Interviewer: This site on the ribosomal silencing factor RsfS, from Candidatus Aerophobetes, mixes greasy and aromatic side chains with charged groups and exposed loop backbone. How does a binder cover the first kind without stranding the second away from water? We begin with an 84-residue minibinder.

Target: MRISRRKRDLIPKRLIKDAIKIVEDKKAKDIVLLNLKEISTITDYFIICGGESSLHMRSIAQELEENLSKQGVTLLNPKDFMNNRWILLDFGSIVVHIFSQAGRDFYQLERLWADAGKTIVSDQ

Starting binder: MTEDEEFEFFLEDIKNASSPRAQFLKAAGYLFQLIEEGDLDPEEFEERAEILFELLESLPAAISDDESRKALKKIKEKYKEKLQ

Co-folded model of the target and the binder:
């Protein structure tokens, strides 16, 4: 018998739920979930959100890293929390993108990945 | 920030990203924006696009799965459409 796909699917879904709650609790702006499982093996999901200031962006990033680390989910890329346009957090099965408004408008990452299944979590 | 300063800042940002996946995602994001929003004269546009395509194609095999190549192929197709 092959290794169960239900266990693999369950882990990413719980991780997604926890990550979304963290960015919501930190008042991240315009939270979007992109499902890449059908179109890419680079990761399973993107979470894209905005911060109102560089301090706010760092606060979101730090909370994600600290909280998910307690759950055994390791940040795989070096911390770049001083970036004031685009903070990228690679947690393996999910990648979280935190943009300034200017960075969000400039890169329009959702358009590059428009073939992904898109869920608008927060549009404020 | 001028467009030249933005590009130089972004190249430095990519070089400092030590994860191959982060490097790919940031480079692809910038290249896509350059194609979609490009205001540069054609020669400068093509020069920057070539730098970014070269970078993306040089990234380590750790992120060179077929799906990353498909994303890059889509960007190349949009680039060709822009040139027409």
């Amino acid at each position: 018998m092959r290794i169960s796909r239900r266990k693999r699917d369950l882990i990413p879904k719980r991780l997604i739920k926890d990550a979304i709650k963290i960015v919501e609790d930190k008042k991240a702006k315009d939270i979007v979930l992109l499902n890449l499982k059908e179109i890419s093996t680079i990761t399973d999901y993107f979470i894209i959100c905005g911060g109102e200031s560089s301090l706010h962006m760092r606060s979101i990033a730090q909370e994600l890293e600290e909280n998910l680390s307690k759950q055994g989910v390791t940040l795989l890329n070096p911390k770049d929390f001083m970036n004031n346009r685009w903070i990228l957090l690679d947690f393996g099965s999910i990648v979280v993108h935190i943009f300034s408004q200017a960075g969000r408008d400039f890169y329009q990452l959702e358009r590059l990945w428009a073939d992904a299944g898109k869920t608008i979590v927060s549009d404020q | 920030m001028t467009e030249d300063e933005e590009f130089e800042f972004f190249l430095e940002d990519i070089k400092n990203a030590s994860s191959p996946r982060a490097q790919f995602l940031k480079a692809a994001g910038y290249l896509f924006q350059l194609i979609e929003e490009g205001d540069l004269d054609p020669e400068e546009f093509e020069e920057r696009a070539e730098i970014l395509f070269e970078l993306l194609e040089s990234l380590p095999a750790a992120i060179s799965d077929d799906e990353s190549r498909k994303a890059l192929k889509k960007i190349k197709e949009k680039y060709k459409e822009k040139l027409q």

Designer: We can compare variants with the reference, meaning the best design so far. All structures here are computer models, and the effects on binding are predicted from them, not measured.

Interviewer: What happens with Ala22Leu and Leu25Ile in the binder's helix 2, plus Glu67Asn in helix 5?

Designer: Predicted binding is reduced, so the starting design stays. Leu25 lies against the target's Ile42, Phe46, Leu88 and Val95; isoleucine, which branches nearer the backbone, trades the last two for Trp86. The larger residue 22 reaches target Asn77 and Asp90, while residue 67 leaves Ser40 and Thr41. Poorer hydrophobic fit is plausible, but no substitution is isolated.

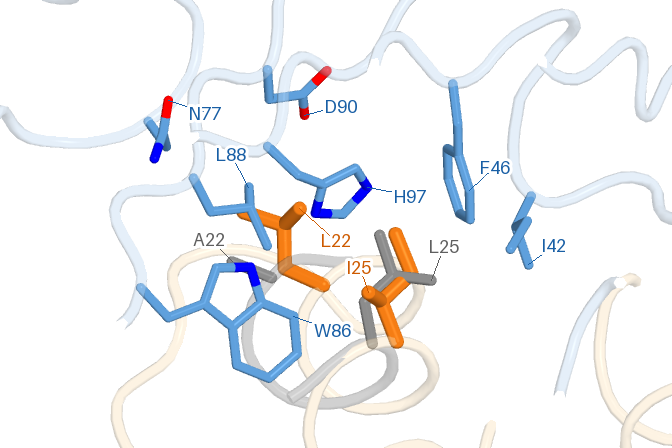
Leu25Ile and Ala22Leu, with old side chains gray and new ones orange, near target residues in blue, including Ile42, Phe46, Trp86 and Leu88. Only one of the repeated predictions is pictured each time, with dashes for its possible hydrogen bonds; some don't hold up in repeat predictions, and the text doesn't count them.

Interviewer: And Ala28Gly in helix 2 with Glu67Lys?

Designer: The modelled interface improves, and this becomes the reference. Residue 28 only grazes target Leu112 either way. Lys67 moves from the target's Ser40 and Thr41 to Ile39, where its long hydrocarbon stem may fit better, though either substitution could be responsible.

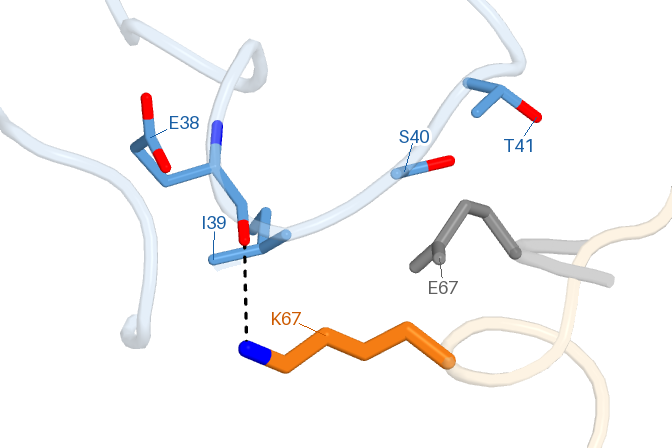
Glu67Lys beside target Glu38, Ile39, Ser40 and Thr41.

Interviewer: What about Ser19Glu in a loop, Phe32His in helix 2 and Ile63Val in helix 4?

Designer: Predicted binding is essentially unchanged, and none is kept. Histidine, a flat ring like phenylalanine, still rests on target Arg111 and Leu112. Glu19 retains contact with target Asn77 but brings a negative charge near Asp90. Residue 63 remains peripheral.

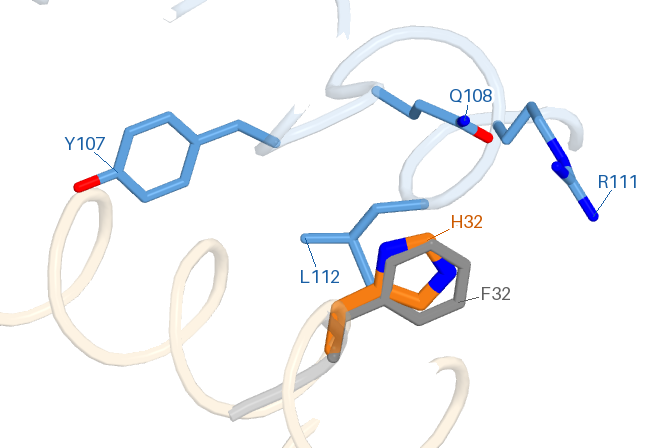
Phe32His with target Tyr107, Gln108, Arg111 and Leu112.

Interviewer: Suppose Phe32His comes with Leu25Tyr and, in helix 5, Ala71Ile.

Designer: That variant is predicted to bind far more weakly and is dropped. Tyr25 reaches the target's His97 and Trp113 but loses Ile42, as does binder Phe24. Ile71 adds contact with target Leu112 and Trp113. Since histidine was tolerated before, I suspect tyrosine's bulk and hydroxyl suit this hydrophobic patch poorly.

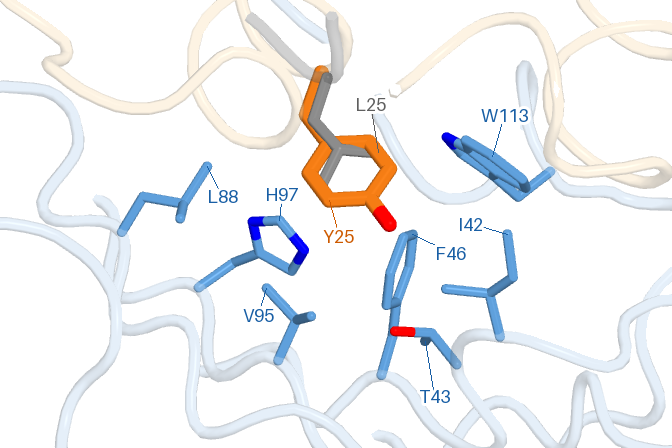
Leu25Tyr among target Ile42, Phe46, Leu88, Val95, His97 and Trp113.

Interviewer: How do Glu6Ile in helix 1 and Phe32Leu fare?

Designer: They are predicted to be strongly deleterious, so the reference stands. The variant cannot be placed reliably on the target, leaving no new contacts to interpret. Isoleucine cannot reproduce Glu6's salt bridge to target Arg85, and leucine lacks the ring that lay against Arg111. Either loss might matter.

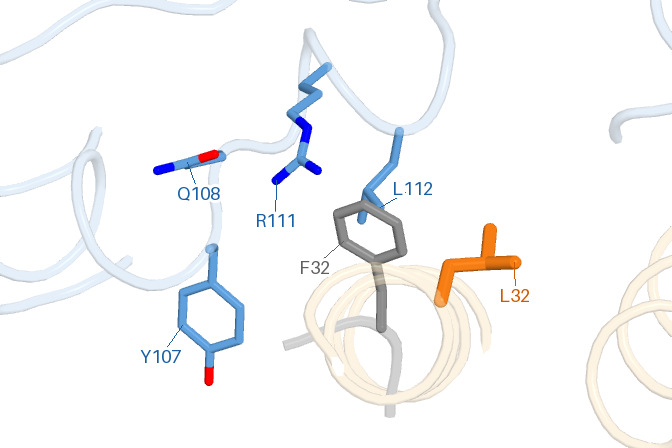
Phe32Leu shown with target Tyr107, Gln108, Arg111 and Leu112.

Interviewer: Take Ser19Glu and Ala71Ile again, now with Ser68Asp in helix 5.

Designer: This set is expected to enhance affinity, and all three carry forward. Ser68 hardly reached the target, whereas Asp68 hydrogen-bonds to its Ser40 and Thr41 and to the backbone of Thr41 and Ile42. A carboxylate is a good acceptor for hydroxyls and backbone amides. Ile71 meets target Trp113, where alanine had no lasting contact, and binder Lys74 gains backbone hydrogen bonds to target Arg111 and Leu112. Glu19 still sits near target Asp90, so helix 5 seems the likelier source of the gain.

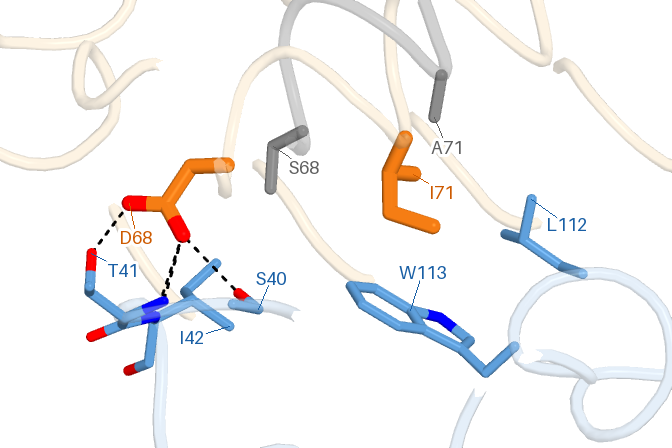
Ser68Asp and Ala71Ile with target Ser40, Thr41, Ile42, Leu112 and Trp113.

Interviewer: What do Lys67Pro and Ile75Met do in that helix?

Designer: Together they are predicted to be neutral and are not adopted. Proline largely withdraws from target Ile39, while methionine covers Leu112 as isoleucine did. Binder Lys74 gains a salt bridge to target Asp115, but binder Asp68 loses its hydrogen bonds to Thr41. These changes may offset each other.

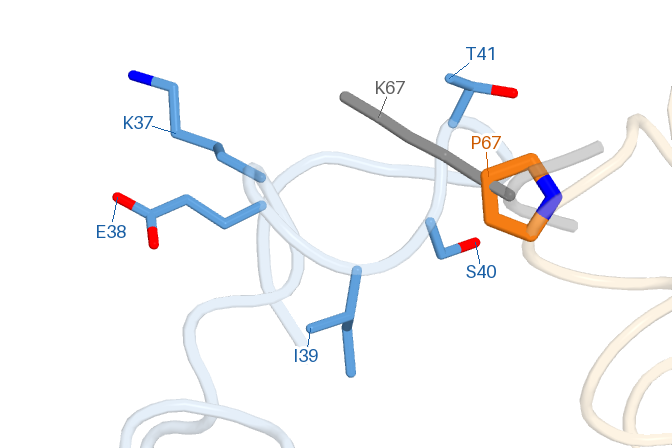
Lys67Pro beside the target loop from Lys37 to Thr41.

Interviewer: And Glu6Asp, with Phe24Tyr and Phe32Leu in helix 2?

Designer: The modelled interface deteriorates sharply, and we keep the reference. Asp6 still pairs with target Arg85, and Tyr24 still touches Ile42. Leu32, however, keeps target Leu112 but loses Arg111, which also parts from binder Glu37 and Lys74. Both variants containing Leu32 fare badly, suggesting that a flat ring supports that arginine better, although leucine is never tested alone.

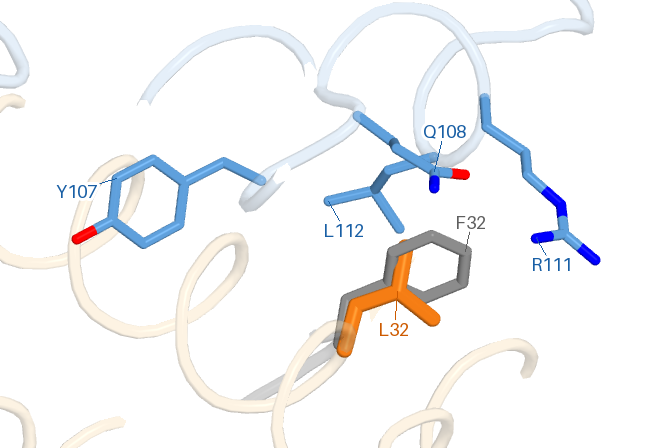
Phe32Leu near target Arg111 and Leu112, with Tyr107 and Gln108.

Interviewer: What comes of Ser18Met, in the loop before helix 2, with Ile75Trp?

Designer: Predicted binding is improved, giving a new reference. Methionine settles against target Pro78, which serine only brushed, and tryptophan maintains the contact with Leu112. Binder Lys67 also gains a hydrogen bond to the backbone of target Lys37. Covering more nonpolar surface may help, but I cannot divide the credit.

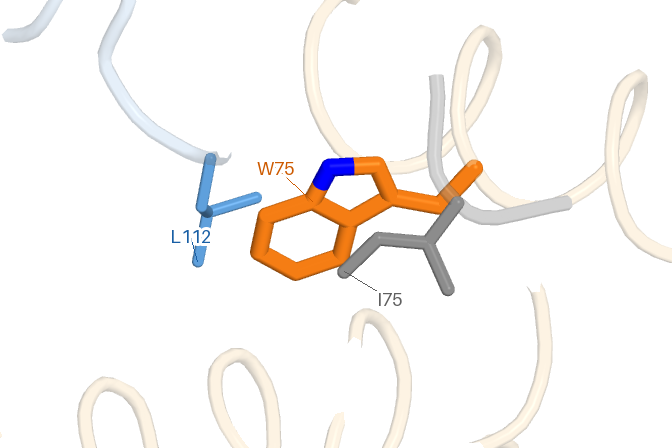
Ile75Trp beside target Leu112.

Interviewer: How about Glu19Arg with Trp75Thr?

Designer: The pair is expected to reduce affinity greatly and is discarded. Arg19 keeps target Asn77 and removes the like-charge pairing with Asp90, which looks helpful. Yet the small, polar Thr75 lets go of target Leu112, and binder Lys67 loses its hold on Lys37, Ile39 and Ser40. Loosening helix 5 may outweigh any electrostatic relief.

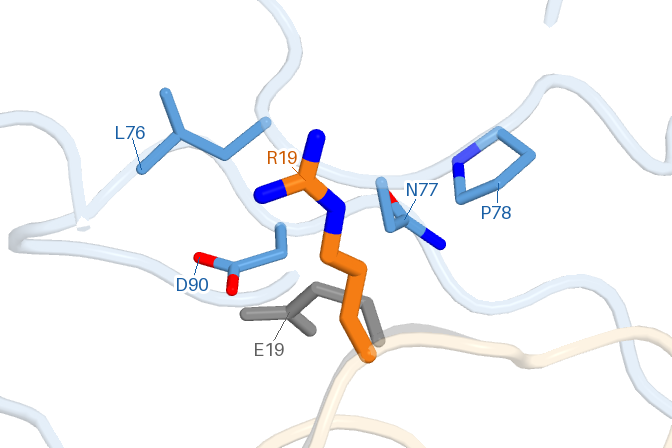
Glu19Arg with target Leu76, Asn77, Pro78 and Asp90.

Interviewer: Consider Gly29Leu in helix 2, together with Lys67Glu and Ile71Met.

Designer: Predicted binding is much reduced, so none survives. Gly29 scarcely touched the target, while leucine reaches its Phe46, Trp86, Leu109 and Trp113. But the binder shifts: residue 67 moves to target Thr41, residue 71 exchanges Trp113 for Ile42, and binder Arg21, Ala22 and Leu25 each lose packing. Leucine may act as a wedge where glycine allowed a close approach.

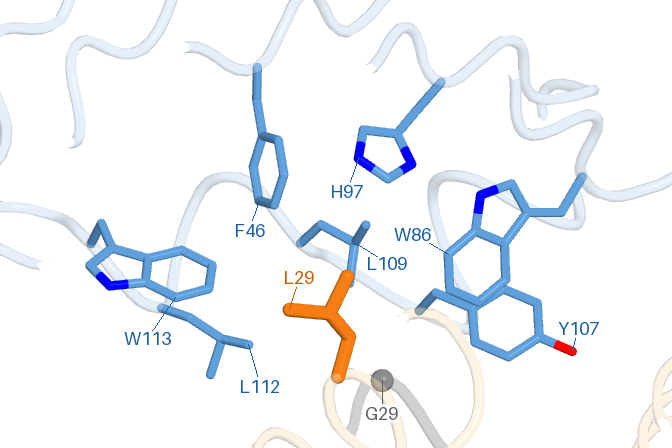
Gly29Leu among target Phe46, Trp86, Leu109 and Trp113.

Interviewer: What about Glu19Gln, Leu25Arg and Phe32Tyr?

Designer: This combination is predicted to be severely deleterious, and the reference holds. No trustworthy bound arrangement emerges. My main suspect is Arg25, because placing a charge among the target's Ile42, Phe46, Leu88 and Val95 would strip away its water with little compensation. The other substitutions may contribute.

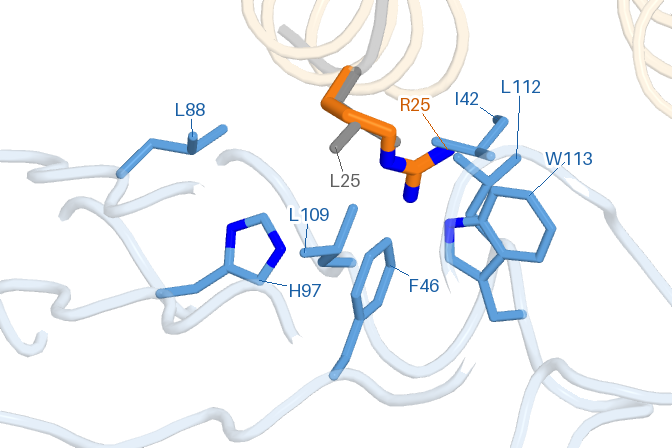
Leu25Arg shown with target Ile42, Phe46, Leu88 and Trp113.

Interviewer: And Phe32His with Glu36Arg, one helical turn along?

Designer: The modelled interface is about as good as before, so neither is taken up. His32 retains target Arg111 and Leu112 and adds Gln108. Binder residues 36 and 37 lose their salt bridges to Arg111, and Arg36 puts a like charge beside it. In possible compensation, Arg36 touches target Gln108 and hydrogen-bonds to the backbone of Phe106.

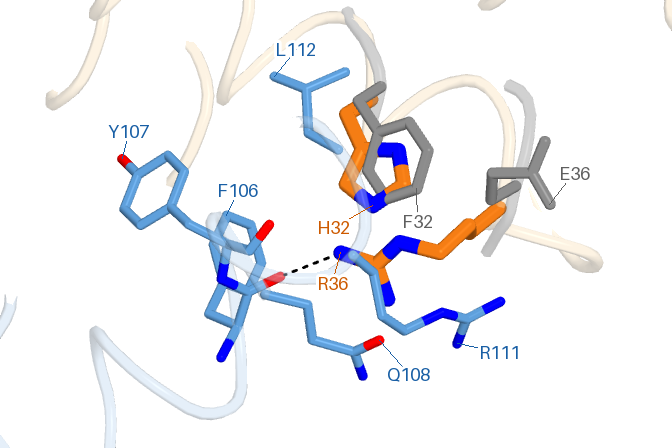
Phe32His and Glu36Arg with target Phe106, Gln108, Arg111 and Leu112.

Interviewer: What follows from Met1Gln at the binder's tip, with Lys26Trp and Glu36Trp in helix 2?

Designer: The variant is predicted to bind much more weakly and is set aside. Trp26 still lies on target Trp86 and Leu88 but lacks lysine's hydrogen bond to the Trp86 backbone. Trp36 merely skims target Leu112, and the salt bridges to Arg111 disappear, this time without a replacement hydrogen bond. Residue 1 was marginal already. Added bulk apparently fails to replace polar pairing.

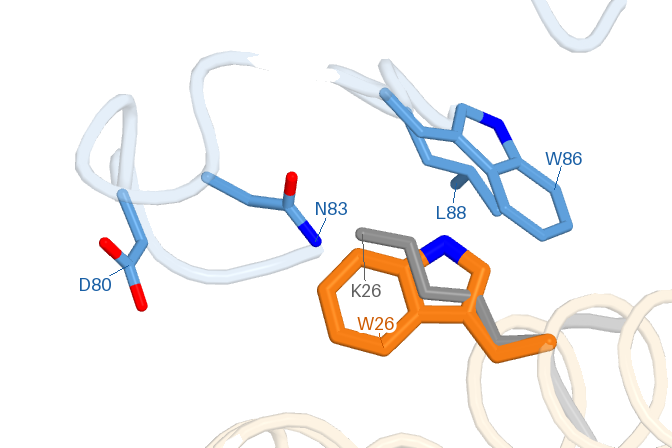
Lys26Trp near target Asp80, Asn83, Trp86 and Leu88.

Interviewer: How does the binder take Ala22Leu, Lys67Leu and Ile71Leu?

Designer: Its modelled interface deteriorates markedly, leaving the reference in place. Leu22 and Leu71 keep their target partners, Leu88 and Trp113. Leu67 touches target Glu38 and Ile39 but loses the hydrogen bond to Lys37, and distant binder Glu6 separates from Arg85 and Phe106. The local contacts do not readily explain so large a drop, though both variants with Leu22 lose ground.

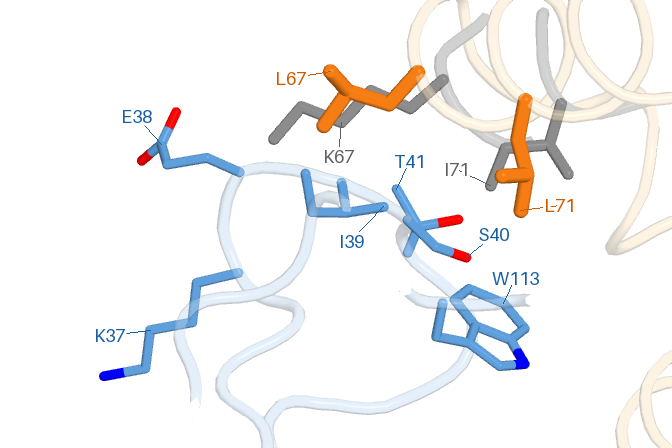
Lys67Leu and Ile71Leu with target Lys37, Glu38, Ile39, Ser40 and Trp113.

Interviewer: What of Glu37Asn at the end of helix 2, Gly38Ser just beyond it, and Trp75Leu?

Designer: They are predicted to be beneficial, and the variant becomes the reference. Asn37 gives up the salt bridge to target Arg111, Ser38 makes no persistent contact, and Leu75 still covers Leu112. Elsewhere, binder Ala61 gains target Ile42 and binder Ile71 gains Leu112. The helices may seat better, but the substituted residues' own contacts do not explain the gain.

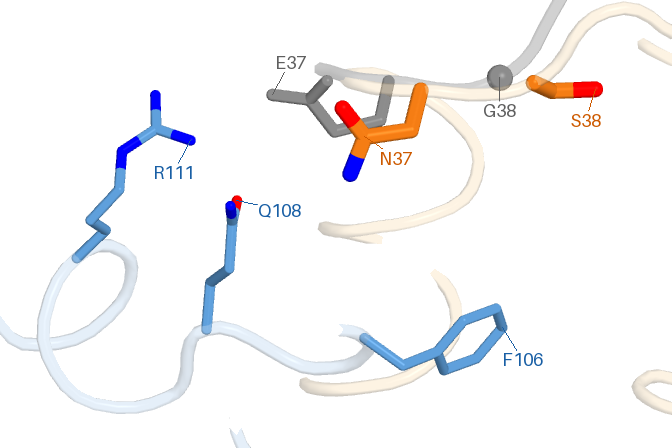
Glu37Asn and Gly38Ser with target Phe106, Gln108 and Arg111.

Interviewer: And Phe9Tyr in helix 1 with Asp68Glu?

Designer: Predicted binding is about unchanged, so neither is retained. Unlike phenylalanine, Tyr9 engages the target, hydrogen-bonding to Asn83 and Asn84 and leaning on Arg85. Glu68 keeps hydrogen bonds to target Ser40 and Thr41 and shifts toward Ile42, which binder Ala61 loses. New hydrogen bonds need not pay, perhaps because they replace bonds to water.

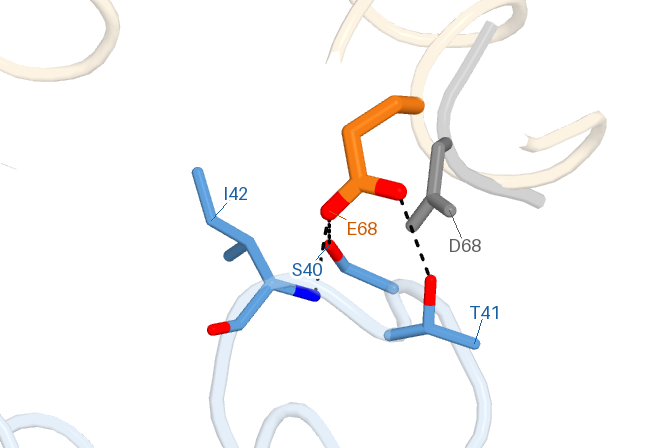
Asp68Glu beside target Ser40, Thr41 and Ile42.

Interviewer: Which design comes out best overall?

Designer: The one carrying Ser18Met, Ser19Glu, Ala28Gly, Glu37Asn, Gly38Ser, Glu67Lys, Ser68Asp, Ala71Ile and Ile75Leu. It is predicted to bind far more tightly than the start, with a confidently modelled interface.

Its sequence: MTEDEEFEFFLEDIKNAMEPRAQFLKAGGYLFQLIENSDLDPEEFEERAEILFELLESLPAAISDDKDRKILKKLKEKYKEKLQ

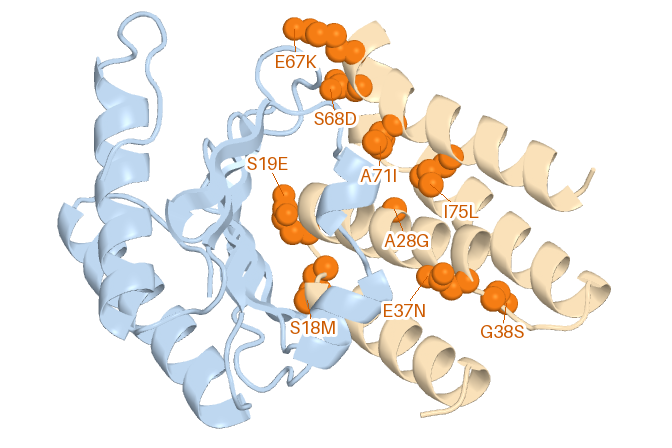
The whole final complex, with the target pale blue, the binder pale orange and side chains that differ from the start as orange spheres.

Interviewer: So what does this target want from a binder?

Designer: Because substitutions came in groups, each preference is an inference. In helix 2, the predictions favor Leu25 on the hydrophobic patch around target Phe46 and Leu88, small residues at 22 and 29, and phenylalanine or histidine at 32 against target Arg111 and Leu112. Polar anchors surround these: binder Glu6 pairs with target Arg85, Arg21 with target Asp90, and Lys26 with the target's Trp86 backbone.

In helix 5, they favor a carboxylate at 68 for target Ser40 and Thr41, isoleucine at 71 for Trp113, and a sizeable hydrophobic residue at 75 for Leu112. Lysine suits binder position 67, though proline is tolerated, and methionine at loop position 18 can cover target Pro78. The predictions argue against charge or extra bulk at 25, leucine at 22, 29 or 32, a small polar residue at 75, and exchanging the polar anchors for greasy side chains.